# Fitting a helical minibinder to a repressor-domain protein

How does a small, soluble protein cover a greasy surface edged with charges? Its nonpolar side chains must match the surface in shape, while its polar groups must find partners or stay in water. That is the problem posed by this site on a bacteriophage CI repressor N-terminal domain-containing protein from a Paracoccaceae bacterium.

Target sequence: MTQDTNRAVIAIDMLKKRFGVSSDADLARSLKVSHSAIVSWRKKGAVPDRYLTAGPGNVSYSFTTAPMLWNDEEQHALPLALARLFRDHGDKYASFEKFAIGQPLISTSLWMYLAEAVRELREHCDRTGDHPRMAMLIVARDTIGKPAAHPPFVQVSVTRGGAEE

Starting binder, 79 residues: MRRQFRRFVGGFDDLIDYLEELIDEIDRGGRPDSPIYREIYEAVLEILAEFIRFFKRHRPGSPEYRDLERLYRKIRRFL

Computed backbone of the complex, before any changes:
Amino acid sequence: MTQDTNRAVIAIDMLKKRFGVSSDADLARSLKVSHSAIVSWRKKGAVPDRYLTAGPGNVSYSFTTAPMLWNDEEQHALPLALARLFRDHGDKYASFEKFAIGQPLISTSLWMYLAEAVRELREHCDRTGDHPRMAMLIVARDTIGKPAAHPPFVQVSVTRGGAEE
Amino acid sequence: MRRQFRRFVGGFDDLIDYLEELIDEIDRGGRPDSPIYREIYEAVLEILAEFIRFFKRHRPGSPEYRDLERLYRKIRRFL
Repeated sequence: MTQDTNRAVIAIDMLKKRFGVSSDADLARSLKVSHSAIVSWRKKGAVPDRYLTAGPGNVSYSFTTAPMLWNDEEQHALPLALARLFRDHGDKYASFEKFAIGQPLISTSLWMYLAEAVRELREHCDRTGDHPRMAMLIVARDTIGKPAAHPPFVQVSVTRGGAEE
Repeated sequence: MRRQFRRFVGGFDDLIDYLEELIDEIDRGGRPDSPIYREIYEAVLEILAEFIRFFKRHRPGSPEYRDLERLYRKIRRFL
């Protein structure tokens, strides 16, 4: 199984949750794309960035509007997800303002890290019977100090000839 | 833009409270000097180290940075 396949699966599942749908066909209708586009995203291992912030009613999803709706699994996974987000993206910006609020893609990246962490905690809990809080700590211990197993879920644009912060 | 920043910081305060409450619950209910609790405290410190590195770089005088360092020191006293 390739890491690219996992990223697309996670992103598509996140989008289905946002739109309250259970099928790729319904998601395609919600995103106003063809069903074949979703099939292609699964095959390529990536969802185009412009769809990662999509939400119902033309509301763009962001970290700052989402935390109040997190369920119990997401709340337990959040420390791990944020630590990984900061590990991978924290040094790319000169200021917190530019990191947190300058681009919707940073907020969408948090959702992708959260979905990954929820999956990992669920798999750990199913295997061991541990409480989700304990699973979060064990998975964090085993993974945060190590190189990421995959590229960041969403790339922040940094041009070689562009201005740097 | 500034509203998104304030919402993020407010959500982060809740996260700090979550981590502190988790540590306090472990401390009250267990033996903080046992080997399994040492591993747990070390895991929390690794999470906090990433948060501290981030806020030290971006917001070194912030209440969030001070709260993170306070919690880090609190946990280190158990080790």

All structures and binding effects described here are inferred by computation, and none is measured.

The binder's first two helices cover a hydrophobic stretch running from the target's Phe96 past Phe86 and Pro79 to Leu137. Each step makes one or more substitutions in the parent sequence, the best binder so far.

## The hydrophobic centre and the end of helix 2

With Leu15→Val, predicted affinity is higher. Both side chains reach from helix 1 to the target's Leu78, Pro79 and Leu82, and the binder's Tyr18 now also meets target Met136. The shorter valine may let the helix settle more snugly. It joins the parent sequence.

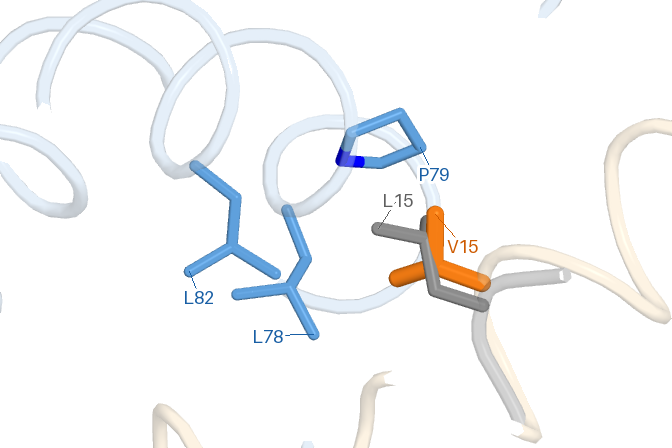
Leu15→Val beside target Leu78, Pro79 and Leu82, with the old side chain gray, the new one orange and target residues blue. Throughout, dashed lines are the polar contacts of just the one model drawn; the text follows the consensus of the predictions, so the two can differ.

Phe12→Arg/Leu22→Met makes predicted binding much weaker, and no reliable complex emerges. In the parent's helix 1, Phe12 rests on target Phe86, and Leu22 on target Arg133 and Leu137. Burying arginine's charge is a plausible cost, although the two substitutions cannot be separated.

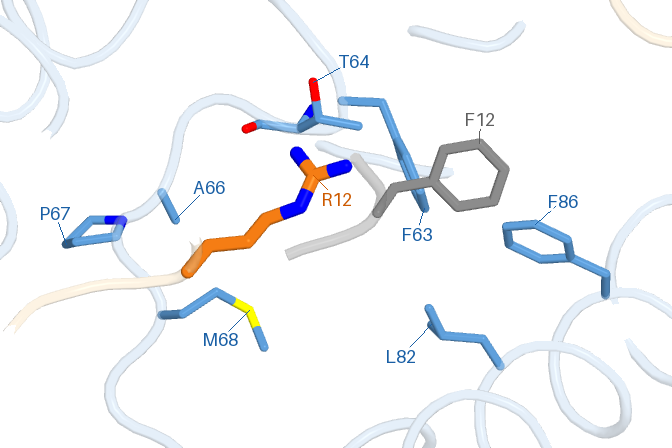
Phe12→Arg with target residues including Phe63, Leu82 and Phe86.

His58→Tyr is predicted to diminish binding sharply, leaving the binder's placement uncertain. At the end of helix 2, the histidine hydrogen-bonds to the backbone of target Gly90 and lies against Ser95 and Phe96. Tyrosine is longer and lacks the ring nitrogens, so it probably cannot reproduce that arrangement.

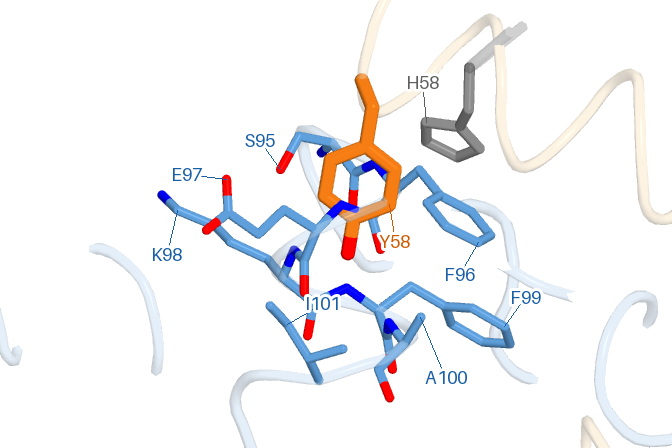
His58→Tyr with the target segment from Ser95 to Ile101.

## Along the two contact helices

Arg2→Ser/Phe12→Met/Glu46→Ile is far superior by the score and becomes the parent. Position 2 has no lasting target contact either way, and Met12 keeps phenylalanine's contact with target Phe86. In helix 2, Glu46 only grazes target Ile144, whereas Ile46 packs against Arg141, Ile144 and Gly145. The binder shifts, and its Ala43 leaves target Arg141. The added nonpolar packing is a likely contributor, but no substitution is tested alone.

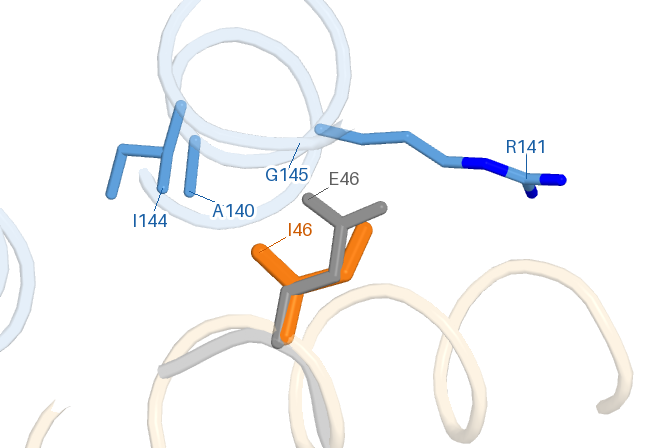
Glu46→Ile with target Ala140, Arg141, Ile144 and Gly145.

Ser2→Gln/Phe8→Leu leaves predicted affinity about the same, so the parent stays. Position 2 remains unengaged. In helix 1, Leu8 keeps the target's Phe96 and Phe99 but loses Leu82 and Phe86. As the binder moves, its Tyr18 gains target Gln75, while its Ile46 and Glu50 lose target Gly145 and Ala83. The contacts do not explain why these losses cost so little.

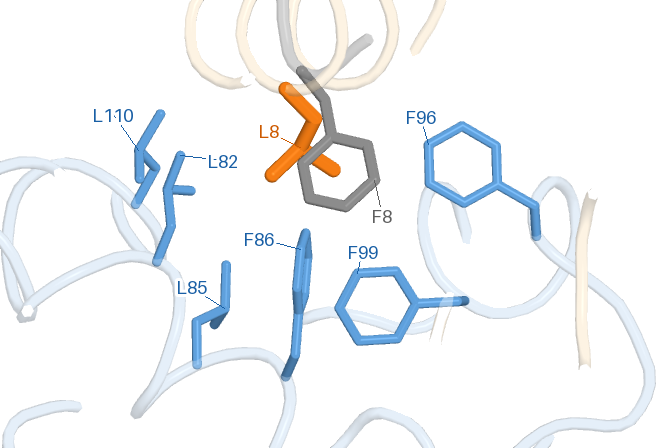
Phe8→Leu among target Leu82, Phe86, Phe96 and Phe99.

Predicted binding is far weaker for Gly11→Phe/Glu42→Asp/Arg73→Leu, which finds no dependable position on the target. In the parent, Gly11 of helix 1 just brushes target Leu78 and Leu82, and the other two residues make no stable contact. A rigid ring may fit poorly here, or the other substitutions may unsettle the binder's own helices.

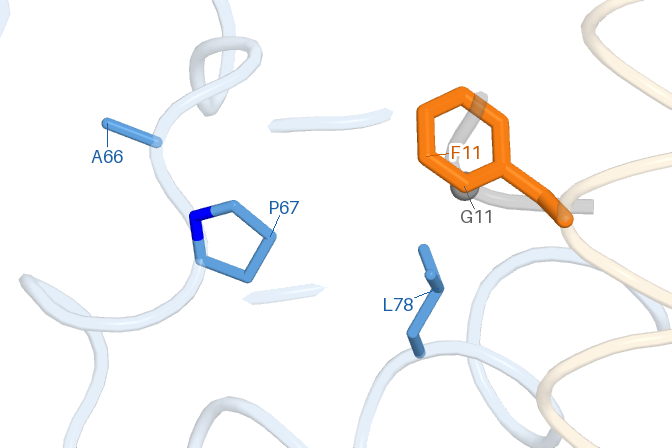
Gly11→Phe near target Ala66, Pro67 and Leu78.

## The rim near the target's Arg141

Glu39→Ser lowers predicted affinity. Either residue, early in helix 2, makes only glancing contact with target Arg141, though the binder shifts. Glutamate forms a salt bridge with that arginine in the starting design, so lost charge attraction is a reasonable inference.

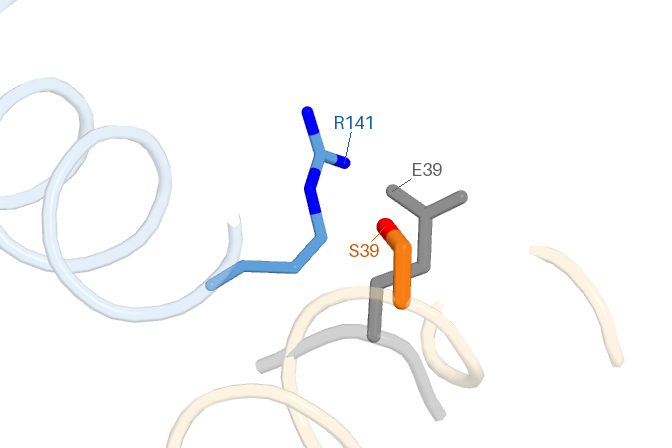
Glu39→Ser beside target Arg141.

Glu39→Asn/Glu69→Asp is far inferior by the score, with no trustworthy bound arrangement. Asparagine, like serine, removes the negative charge near target Arg141. Glu69, in helix 3, has no regular target contact, but aspartate is a poorer helix former and may add to the cost.

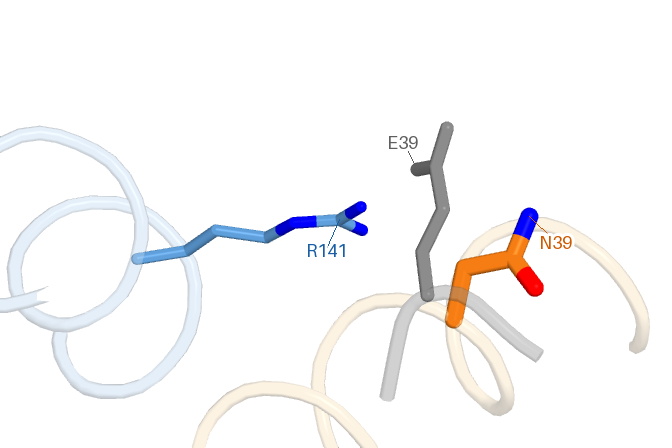
Glu39→Asn beside target Arg141.

## The flanks of the helices

For Arg6→Phe/Ile52→Glu, predicted affinity is much lower and the complex is ill defined. The parent's Arg6, in helix 1, lies against target Tyr61, while Ile52, in helix 2, has no consistent target partner. Glutamate might disturb the binder's internal packing, but the contacts do not identify a cause.

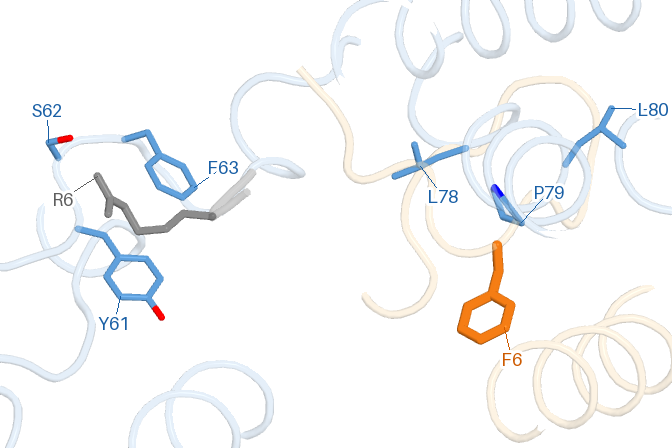
Arg6→Phe with target residues including Tyr61, Ser62 and Phe63.

Gly10→Lys/Glu42→Arg is predicted to diminish binding greatly, and no convincing complex forms. Neither original residue, in helices 1 and 2 respectively, holds a target contact. Added positive charge could be unwelcome near the target's arginines, though this is speculative.

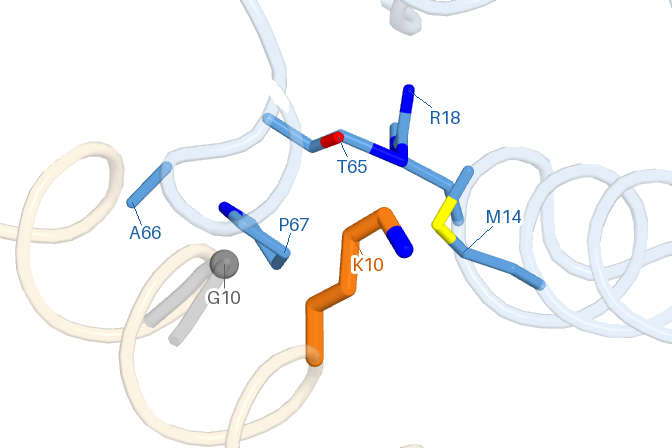
Gly10→Lys with target residues including Arg18, Thr65 and Ala66.

Arg7→Phe/Ile40→Met/Ala43→Glu gives much weaker predicted binding and no settled placement. The parent's Arg7 skims target Ala66 and Trp111. In helix 2, Ile40 covers target Met134 and Leu137, and Ala43 also meets Leu137. Forcing a larger, charged glutamate against that leucine is one possible explanation.

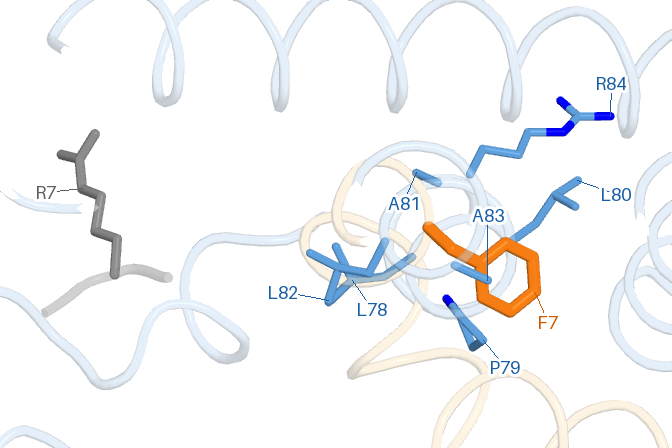
Arg7→Phe with the target segment from Leu78 to Arg84.

Tyr18→Asn/Phe51→Leu lowers predicted affinity steeply, leaving the docking unresolved. Tyr18, in helix 1, hydrogen-bonds to target His76 and also contacts Pro79, Arg133 and Met136. Phe51, in helix 2, covers target Leu82, Ala83 and Phe86. Both replacements are smaller and probably leave gaps, though their individual costs are unknown.

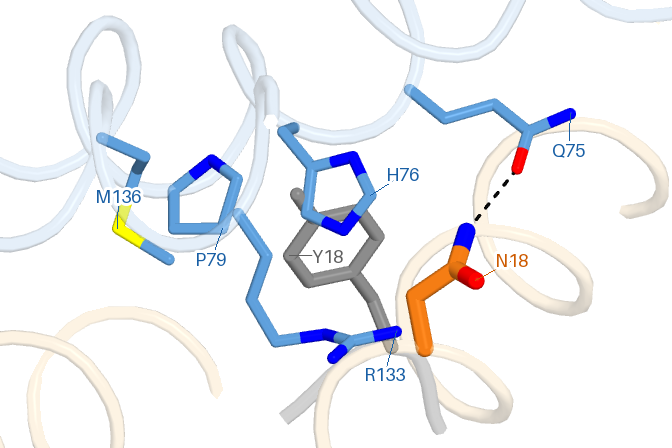
Tyr18→Asn with target Gln75, His76, Pro79, Arg133 and Met136.

By the score, Glu42→Ala/Lys56→Arg is greatly inferior, and its bound position is doubtful. Neither helix 2 residue keeps a target contact in the parent, so the contacts offer no explanation. Every variant that replaces Glu42 fares badly in the predictions, but each also carries other substitutions.

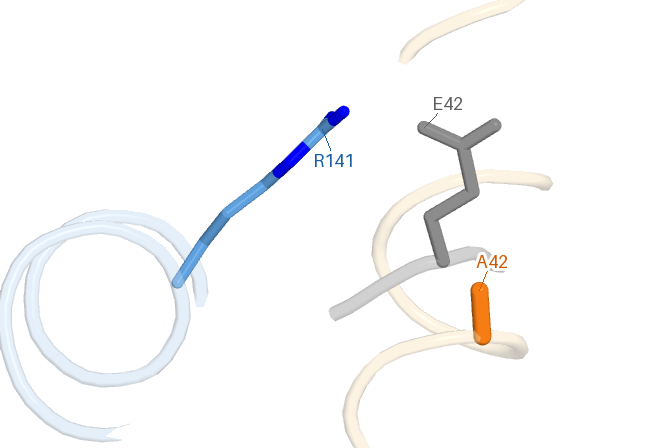
Glu42→Ala near target Arg141.

## Around the target's Leu82

Predicted binding is stronger with Phe5→Gln/Gly11→Met, which becomes the parent. Position 5 trades the target's Ala100 and Ile101 for Phe96 and Glu97. Where glycine hardly reaches target Leu78 and Leu82, Met11 packs against both, plus Phe63, Trp70 and Leu110. The binder shifts, bringing its Gln4 onto target Thr64 and Ile101 and letting its Arg7 hydrogen-bond to the backbone of target Ala66. Flexible methionine may fill a pocket that phenylalanine cannot, although neither is tested alone.

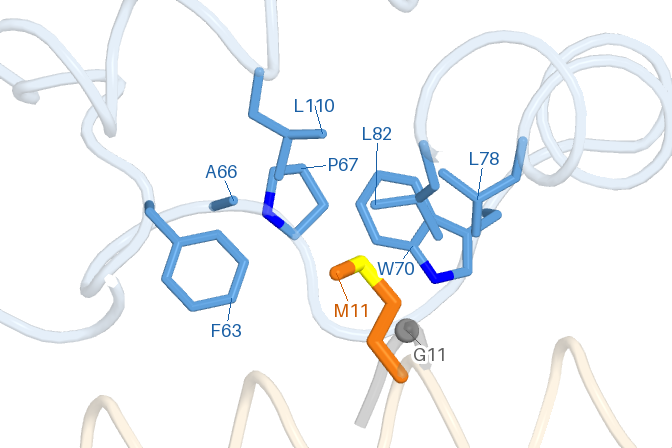
Gly11→Met among target Phe63, Trp70, Leu78, Leu82 and Leu110.

Phe51→Asn makes predicted affinity much lower, with no credible complex. The ring now spans target Pro79, Leu82, Ala83 and Phe86. A small amide probably loses that packing and finds few polar partners there.

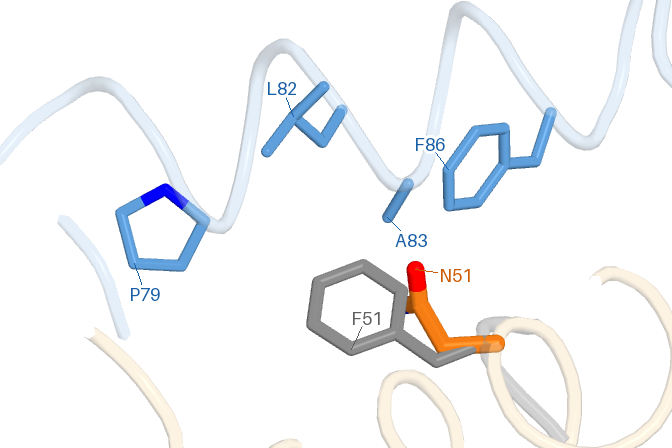
Phe51→Asn with target Pro79, Leu82, Ala83 and Phe86.

## What the target asks of a binder

The best design carries Arg2→Ser/Phe5→Gln/Gly11→Met/Phe12→Met/Leu15→Val/Glu46→Ile. Its predicted binding is much stronger than the starting design's, and its interface is modelled with confidence.

Final binder: MSRQQRRFVGMMDDVIDYLEELIDEIDRGGRPDSPIYREIYEAVLIILAEFIRFFKRHRPGSPEYRDLERLYRKIRRFL

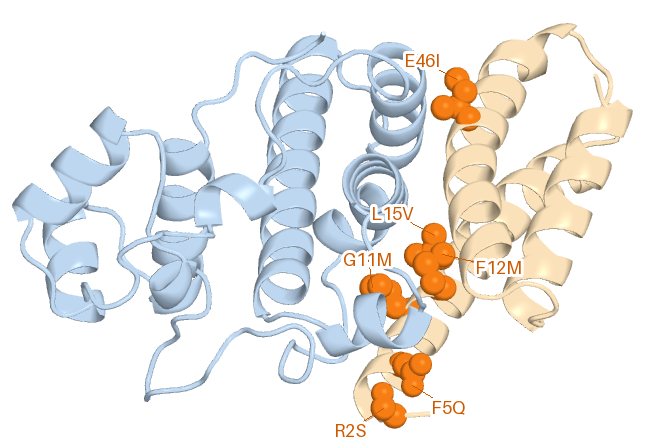
The whole final complex, with the target pale blue, the binder pale orange and side chains that differ from the start as orange spheres.

The predictions favor a nonpolar centre of well-matched shapes. On the binder, that means compact valine at 15, a large hydrophobic ring at 51, and a hydrophobic residue at 8, where leucine appears tolerated. Methionines at 11 and 12 and isoleucine at 46 belong to favored combinations. Binder Phe54 covers target Phe86 and Phe96, while Leu22, Ile40 and Ala43 cover target Leu137.

At the rim, the models favor keeping the binder's His58 for the backbone of target Gly90, Tyr18 for target His76, and Glu39 for target Arg141. They disfavor tyrosine at 58, a small polar residue at 51 and loss of the charge at 39. Less certainly, they argue against charges at 12 or 43 and a rigid ring at 11. Even positions without target contacts call for care, since changing only those can sharply weaken predicted binding.